# Antibody variants against ribosomal protein bS16

The target was small ribosomal subunit protein bS16 from Lactobacillaceae.

Target sequence: MAVKIRLKRMGAKKRPFYRVVIADSRSPRDGRFIETVGTYNPISQPAEIKLDEEKILSWLGNGAQPSDTVRNLLSNAGILAKYNESKSGKKPAKKATTKEASAKKPTDKNTVAEIKAYLDAQGTAYTSSAKKADLLALV

Starting antibody Fv, numbered sequentially along each chain: VH: QITLKESGPTLVKPTQTLTLTCTVSGFSLTSFSVHWIRQPPGKALEWLGVISVLGIWKYNAAFMSRLTITKDNSKNQVVLTMNNMDPVDTATYYCAREDVIAMALAYWGQGTLVTVSS VL: DIQMTQSPSSLSASVGDRVTITCKASQDIYTLLAWYQQKPGKAPKLLIYDAGNRYTGVPDRFSGSGYGTDFTFTISSLQPEDIATYFCQQDFIYPWTFGQGTKLEIK

Computed backbone of the complex, before any changes:
């Protein structure tokens, strides 16, 4: 199935606001969607953008094609660079983005930070002082 | 015809693990996310979590230490597991799906009341 | 988490009355708000999405409006079958959160 990552216009006529969505390429532009992966407010100062990096990277790896506007948003957010590095077999650059959500379960080989990032992505609560064994039990 | 139906035990003892199955029909789990929501008697709805099309899940932090959502696309099943149940977890549990146009929860199961008591 | 606060928590009105329920979000959610109707023993039913759009099959006496943090749901002329509890819900950011509900009764 061919899918696209595109903007879907929402909200008030005089205040453009968008969801960033995954849609089947055969669907009407303002029609059916598969899921939401972000929001974009071009009118706020500065422009406000929220992107679910984990979902977007996963969809890019599954062949989703961003529209020109979405491609620019992903590029400015560094997501396309991270995606291109993952395709070449390189690990993403370390930083705030290295805590990206992952579907793979961590093991005792993972760092506390990696396990916490997984639990955060899973929505699993833990205390900030939890030990590694305690965190792994929550996986 | 889009349907969702929750099934599983209606009575669970404190500390036990709850497992609920949402069986879906009329759509593919490869094309739609499924959400779990609960409602304690006489109280507000509480969103528990979602499993997305590609298997990426998100949980409400209030429950994430004891909550797991999995799915089997070929069986049309989404499974909620909640460990260490307590009487305060007594609620009607729903699975639900978004509408493709509204992007809001338009399709709900009938719900199943789970009572947690000794 | 985004807290959704409804007002009033309960309401009694006569058939034909205009009913207004408000919902306040603890932060800007733009228009990413839905309204649901729930009758006793039943699952919630979607009425309004994206603050002001009626879902398919919803009578036009139901309407919604708002942007940012303050949202309004209106029944223009109350009907007997509208006895229910009404909830707002934000879908801007996880966890999705619901208002505590407004119980609507007929006098």
């Amino acid at each position: 199935m061919a899918v696209k990552i595109r903007l879907k216009r929402m909200g008030a006529k005089k205040r453009p606001f968008y969801r960033v969505v995954i849609a089947d390429s055969r669907s009407p532009r303002d029609g059916r969607f598969i899921e939401t992966v972000g929001t974009y407010n071009p009118i706020s100062q500065p422009a406000e953008i929220k992107l679910d990096e984990e979902k977007i990277l996963s969809w890019l790896g599954n062949g989703a094609q961003p529209s020109d506007t979405v491609r620019n948003l992903l590029s400015n957010a560094g997501i396309l660079a991270k995606y291109n590095e993952s395709k070449s077999g390189k690990k993403p650059a370390k930083k705030a983005t290295t805590k990206e959500a992952s579907a793979k379960k961590p093991t005792d080989k993972n760092t506390v930070a990696e396990i916490k990032a997984y639990l955060d992505a899973q929505g699993t609560a833990y205390t900030s002082s939890a030990k590694k064994a305690d965190l792994l039990a929550l996986v | 015809q889009i349907t969702l139906k929750e099934s599983g035990p209606t009575l669970v003892k404190p500390t036990q693990t709850l497992t609920l199955t949402c069986t879906v029909s009329g759509f593919s789990l490869t094309s739609f996310s499924v959400h779990w929501i609960r409602q304690p008697p006489g109280k507000a709805l509480e969103w528990l979590g979602v499993i997305s099309v590609l298997g990426i899940w998100k949980y409400n932090a209030a429950f994430m230490s004891r909550l797991t959502i999995t799915k089997d696309n070929s069986k049309n099943q989404v499974v909620l597991t909640m460990n260490n149940m307590d009487p305060v977890d007594t609620a009607t549990y729903y699975c639900a799906r978004e509408d493709v146009i509204a992007m809001a929860l338009a399709y709900w199961g009938q719900g199943t009341l789970v009572t947690v008591s000794s | 988490d985004i807290q959704m606060t409804q007002s009033p928590s309960s309401l009694s009105a006569s058939v034909g009355d205009r009913v207004t329920i408000t919902c306040k979000a603890s932060q800007d959610i733009y228009t990413l708000l839905a309204w649901y109707q729930q009758k006793p023993g039943k699952a919630p039913k979607l009425l309004i999405y994206d603050a002001g759009n009626r879902y398919t099959g919803v009578p036009d006496r139901f309407s919604g409006s708002g942007y940012g943090t303050d949202f309004t749901f209106t029944i223009s002329s109350l009907q007997p079958e509208d006895i229910a509890t009404y909830f707002c819900q934000q879908d801007f950011i996880y966890p999705w959160t619901f208002g505590q509900g407004t119980k609507l009764e007929i006098k």

All structures and binding outcomes described here were computed, not measured.

## Heavy-chain loops and light-chain tyrosines

The first variant carried heavy-chain p.Ile101Tyr in CDR-H3, where isoleucine had rested against target Gly31 and Arg32. As a result, predicted affinity rose greatly, and this variant became the running best. Tyrosine touched only Arg32. Its ring may have suited the flat end of the arginine, although the contacts alone did not explain so large a gain.

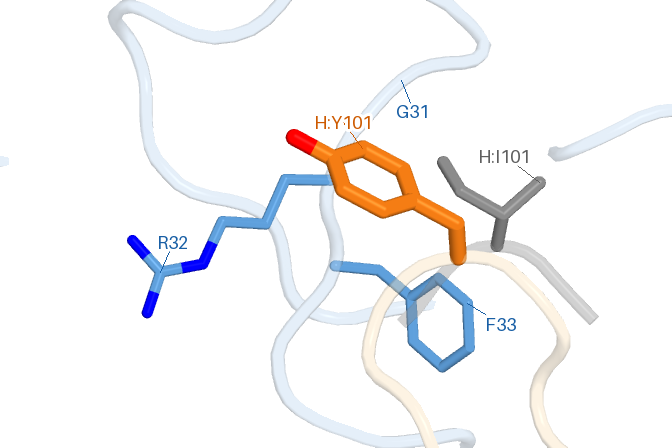
Heavy-chain p.Ile101Tyr is shown with the old side chain in gray, the new one in orange and target Gly31, Arg32 and Phe33 in blue. Here and below, any dashes link polar atoms that lie close in one sampled model; the discussion ignores those that don't recur across predictions.

Heavy-chain p.Ser33Glu + light-chain p.Tyr30Leu altered CDR-H1 and CDR-L1. The serine had hydrogen-bonded to target Glu35, while the tyrosine had lain against target Phe17 and hydrogen-bonded to Asn41 and Glu48. Carrying both mutations, the binder was predicted to attach far less firmly than the running best. No reliable complex emerged. Crowding near Glu35 or loss of the tyrosine's hydrogen bonds could have been responsible.

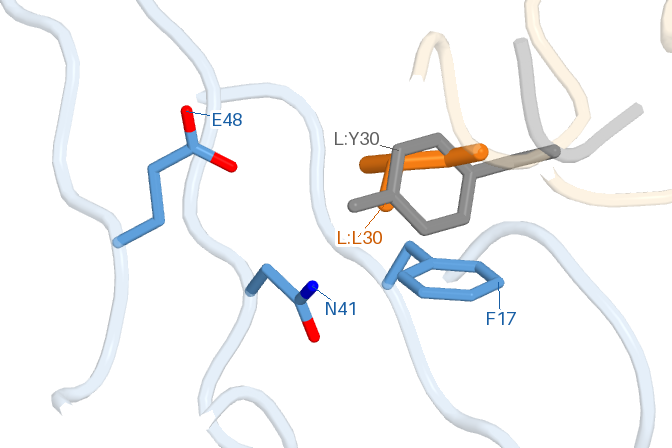
Light-chain p.Tyr30Leu is shown with target Phe17, Asn41 and Glu48.

Heavy-chain p.Leu54Tyr replaced a CDR-H2 leucine that had nestled against Ser58, Trp59 and Asn62 on a target helix. With this mutation, modelled engagement was severely impaired. The binder could not be placed with confidence, perhaps because the helix surface accommodated compact leucine better than a long, hydroxyl-tipped ring.

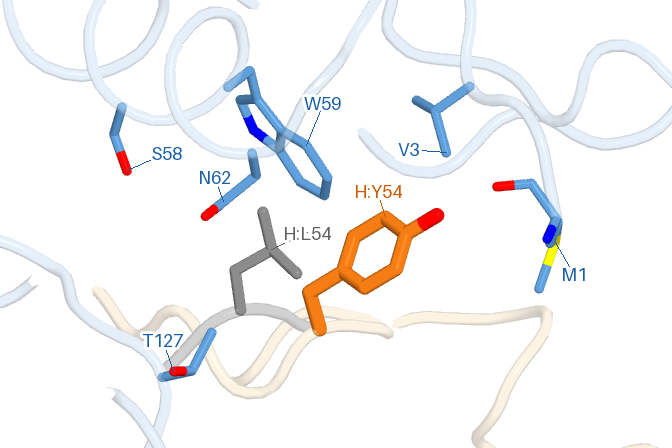
Heavy-chain p.Leu54Tyr is shown with target residues including Ser58, Trp59 and Asn62.

Heavy-chain p.Leu54Lys put a positive charge at the same helix contact. Predicted affinity fell steeply, and the binding geometry was uncertain. Together with the tyrosine result, this suggested a preference for a moderately sized nonpolar side chain beside target Trp59.

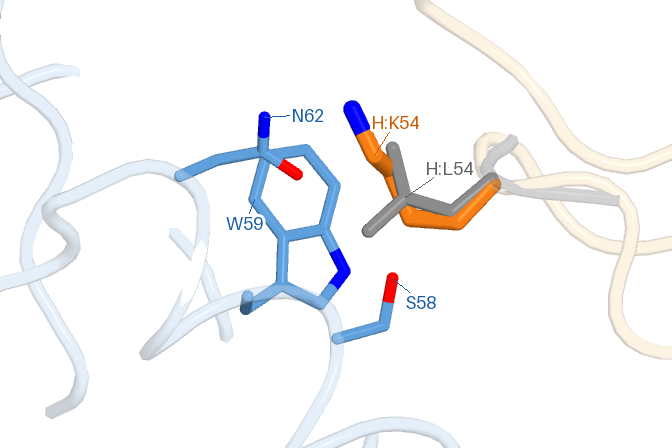
Heavy-chain p.Leu54Lys is shown with target Ser58, Trp59 and Asn62.

Heavy-chain p.Ser33Asp + light-chain p.Tyr94Met changed the serine bonded to target Glu35 and a CDR-L3 tyrosine that had grazed target Lys55. This binder was expected to hold far less firmly, and its contacts could not be assigned. Aspartate probably substituted poorly for a small, neutral hydrogen-bond donor, but its effect was not separated from methionine's.

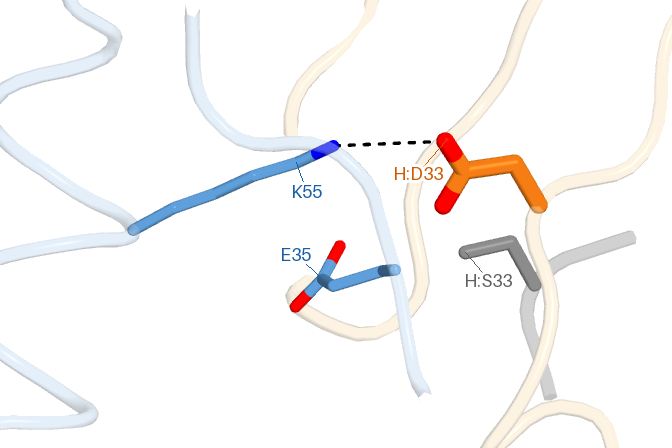
Heavy-chain p.Ser33Asp is shown with target Glu35 and Lys55.

## The surface around target Phe17 and Arg19

Heavy-chain p.Trp57Thr + p.Met103Ser replaced a CDR-H2 tryptophan that had made no persistent target contact and a CDR-H3 methionine that had leaned on target Lys8, Arg19 and Phe33. Predicted engagement was enhanced, and both mutations joined the running best.

Heavy-chain Ser103 hydrogen-bonded to target Arg19 and Thr36, while heavy-chain Thr57 still lacked a steady partner. The binder shifted, adding a salt bridge from light-chain Asp50 to target Arg19. New hydrogen bonds linked the heavy-chain Tyr101 backbone to target Lys8 and light-chain Tyr94 to target Lys55, while light-chain Leu32 lost contact with target Met10. The small, polar serine plausibly allowed this rearrangement, though neither mutation was tested alone.

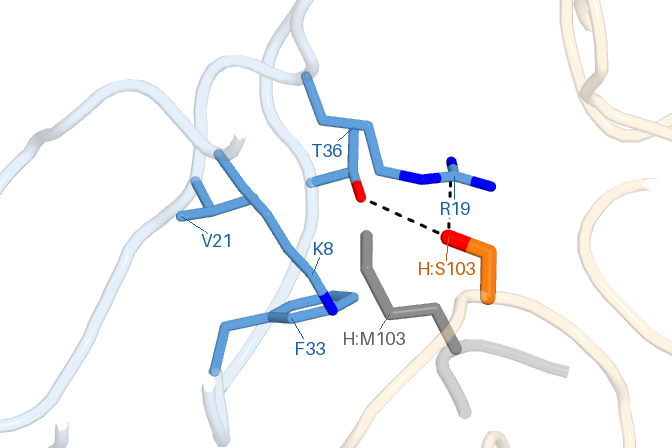
Heavy-chain p.Met103Ser is shown with target Lys8, Arg19, Val21, Phe33 and Thr36.

Light-chain p.Asp50Met replaced the CDR-L2 aspartate that had touched target Met10 and paired with Arg19. The result was a large loss of computed affinity, with no dependable structure. Neutral methionine could not form the salt bridge, which suggested that this charge pair mattered.

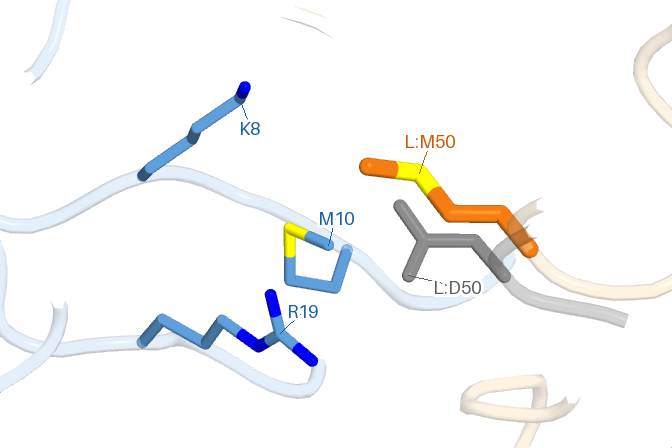
Light-chain p.Asp50Met is shown with target Lys8, Met10 and Arg19.

Heavy-chain p.Ser31Gly + light-chain p.Thr31Pro altered the first CDR of each chain. The serine had only brushed target Ile34, as the threonine had target Met10 and Gly11. Carrying the pair, the binder was predicted to attach more firmly and became the running best. Glycine remained marginal, whereas proline settled against target Gly11 and Phe17. Light-chain Tyr30 lost its hydrogen bond to target Asn41. Proline may have added nonpolar contact and stiffened its loop, but glycine could also have contributed.

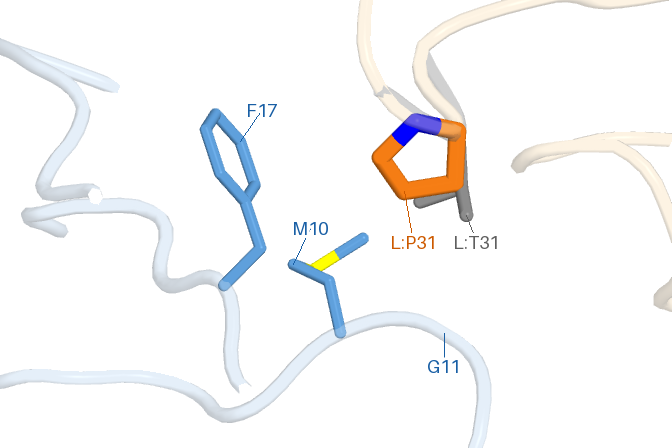
Light-chain p.Thr31Pro is shown with target Met10, Gly11 and Phe17, with the old binder superimposed on the new pose.

Light-chain p.Tyr30Glu + p.Tyr94Gln replaced two tyrosines. The first had contacted target Phe17 and Asn41 and hydrogen-bonded to Glu48, and the second had just reached target Lys55. Modelled engagement was greatly impaired. Glutamate still touched Phe17 and hydrogen-bonded to Asn41, but sat near the similarly charged Glu48, while glutamine made no lasting contact. Heavy-chain Ser103 gained packing against target Arg19, but heavy-chain Val53 left target Ile34, and light-chain Phe92 lost its contact with target Thr39 and its backbone hydrogen bond to Lys50. Repulsion and lost aromatic surface were plausible causes.

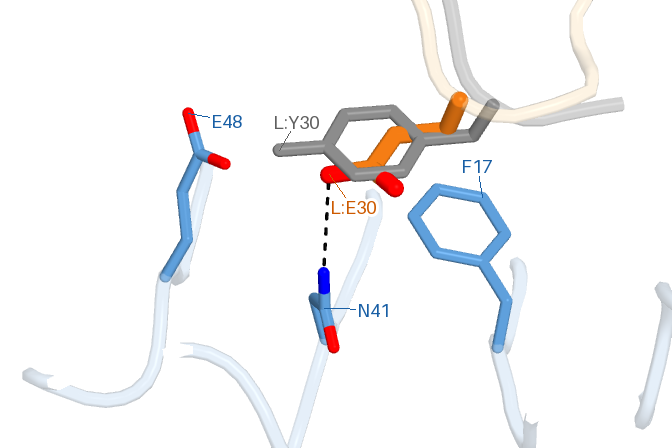
Light-chain p.Tyr30Glu is shown with target Phe17, Asn41 and Glu48.

## The target helix and the Arg32 loop

Heavy-chain p.Leu54Phe + p.Tyr101Asn changed the leucine on target Ser58, Trp59 and Asn62 and the tyrosine that by then covered target Gly31 and Arg32. Predicted affinity dropped sharply. Phenylalanine retained the helix contacts, and asparagine kept the backbone hydrogen bond to target Lys8 but none of the loop packing. Heavy-chain Val53 parted from target Ile34 and Glu35, and heavy-chain Val100 from target Arg32, although heavy-chain Ser103 gained packing against target Arg19. Uncovering the loop probably hurt, and phenylalanine's bulk may also have displaced its neighbours.

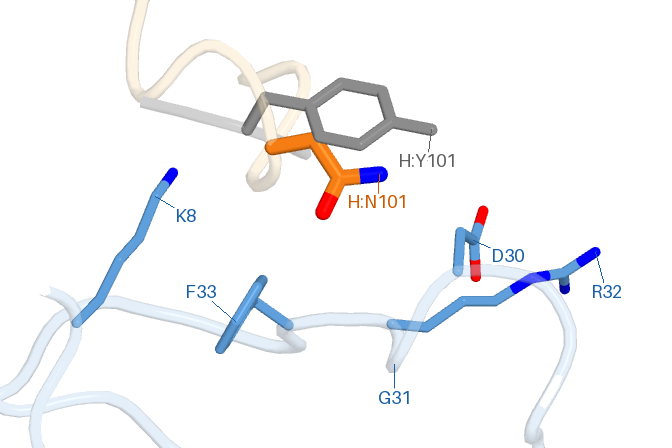
Heavy-chain p.Tyr101Asn is shown with target Lys8 and Asp30 through Phe33.

Heavy-chain p.Ser33Arg + p.Ile56Trp replaced the serine bonded to target Glu35 and a CDR-H2 isoleucine lying along target Glu54, Lys55 and Ser58. The binder was expected to attach much less firmly, and its placement was unresolved. Either larger side chain could have caused crowding. Both acidic and basic replacements of heavy-chain Ser33 had now accompanied losses, suggesting that fit mattered beyond charge.

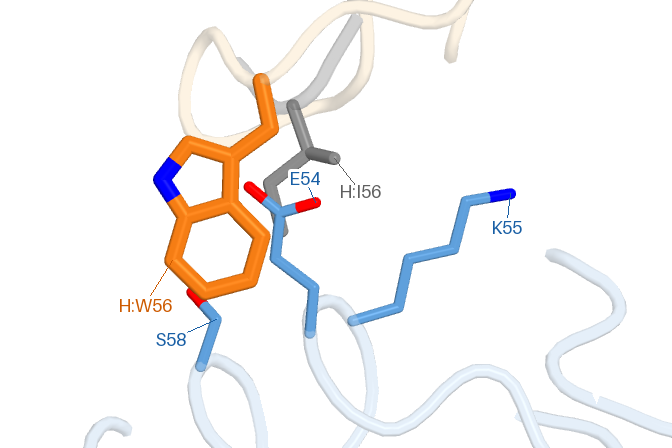
Heavy-chain p.Ile56Trp is shown with target Glu54, Lys55 and Ser58, with the variant superimposed on the earlier design's pose.

Heavy-chain p.Ile56Val + p.Tyr101Leu changed the same helix-facing isoleucine and the tyrosine over target Gly31 and Arg32. With both mutations, predicted engagement was impaired. Valine kept target Glu54 and Lys55 but no longer reached Ser58. Leucine kept target Arg32 and the backbone bond to Lys8 but lost Gly31. The smaller side chains apparently filled their sites less completely.

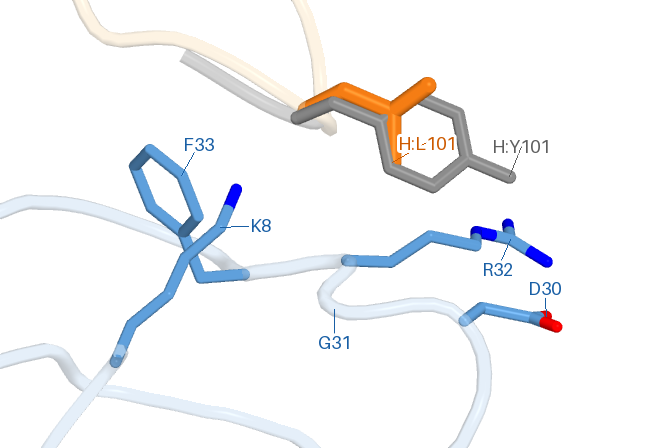
Heavy-chain p.Tyr101Leu is shown with target Lys8 and Asp30 through Phe33.

## Contacts at target Phe17 and Ile34

Heavy-chain p.Gly31Pro + light-chain p.Leu32Arg replaced the glycine skimming target Ile34 and a CDR-L1 leucine resting on target Phe17. Computed affinity declined greatly, and no trustworthy arrangement was found. Arginine may have been ill suited to a nonpolar contact near target Arg19, or proline may have strained CDR-H1.

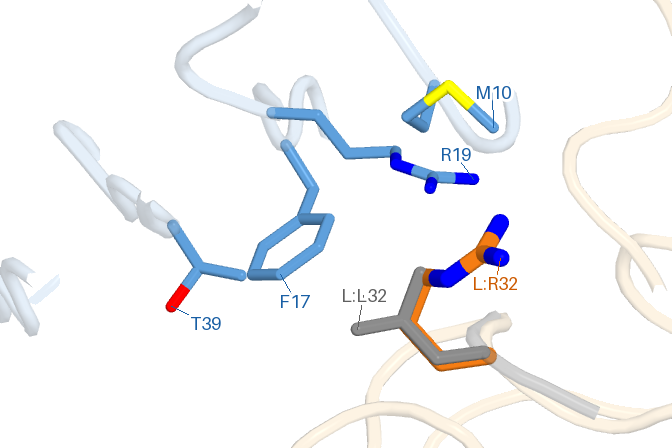
Light-chain p.Leu32Arg is shown with target Met10, Phe17, Arg19 and Thr39.

Heavy-chain p.Val53Asn + light-chain p.Tyr94Asn changed a CDR-H2 valine tucked against target Ile34, Glu35 and Trp59 and the tyrosine bordering target Lys55. This binder was predicted to hold far less firmly, with no well-defined complex. A polar amide probably suited the largely hydrophobic patch poorly. However, every variant replacing light-chain Tyr94 had fared badly, so that mutation could not be discounted.

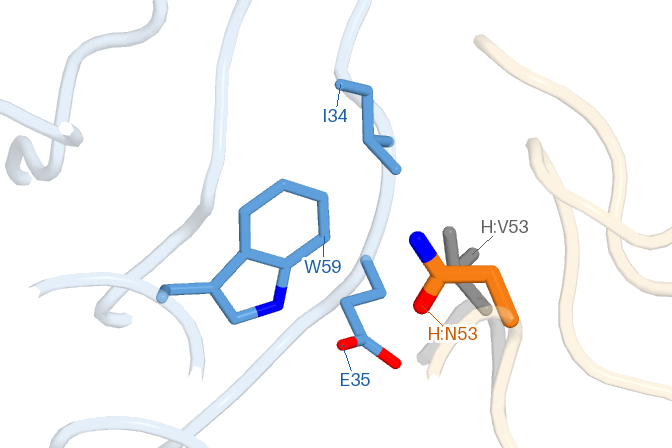
Heavy-chain p.Val53Asn is shown with target Ile34, Glu35 and Trp59.

## The whole interface

The best design overall carried heavy-chain p.Ser31Gly + p.Trp57Thr + p.Ile101Tyr + p.Met103Ser and light-chain p.Thr31Pro. It was predicted to bind far better than the start, with a confidently modelled interface.

Final sequence: VH: QITLKESGPTLVKPTQTLTLTCTVSGFSLTGFSVHWIRQPPGKALEWLGVISVLGITKYNAAFMSRLTITKDNSKNQVVLTMNNMDPVDTATYYCAREDVYASALAYWGQGTLVTVSS VL: DIQMTQSPSSLSASVGDRVTITCKASQDIYPLLAWYQQKPGKAPKLLIYDAGNRYTGVPDRFSGSGYGTDFTFTISSLQPEDIATYFCQQDFIYPWTFGQGTKLEIK

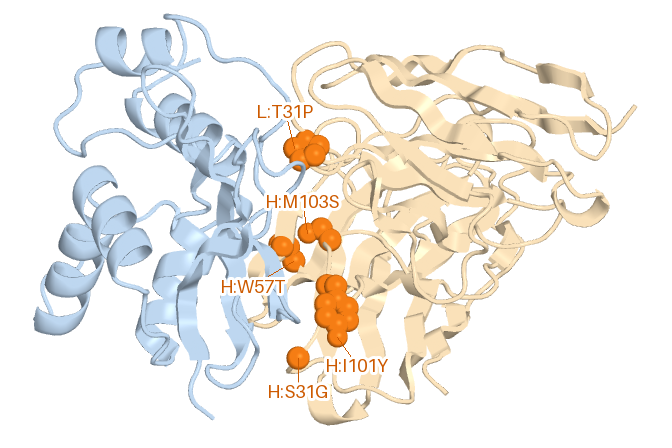
The final complex is shown with the target in pale blue, the binder in pale orange and side chains that differ from the start as orange spheres.

In the heavy chain, the predictions favored aromatic Tyr101 beside Val100 on the target's Arg32 loop. They also favored small hydroxyl side chains, with Ser103 facing target Arg19 and Thr36, and Ser33 facing target Glu35. Aliphatic heavy-chain Val53, Leu54 and Ile56 lined the target helix, while heavy-chain Lys58 paired with target Asp52 and Glu54.

In the light chain, the favored design surrounded target Phe17 with aromatic or nonpolar Tyr30, Pro31 and Leu32, and met target Arg19 with acidic Asp50 and Asp91. Light-chain Phe92 covered target Thr39 and Lys50, and light-chain framework Tyr67 lay against target Arg15, though neither was varied.

The predictions argued most directly against tyrosine or lysine at heavy-chain 54 and against replacing light-chain Asp50 with methionine. Paired mutations gave less certain grounds to avoid larger, charged residues at heavy-chain 33, an acid beside target Glu48, polar groups on the hydrophobic contacts, and loss of the tyrosines at heavy-chain 101 or light-chain 30 and 94.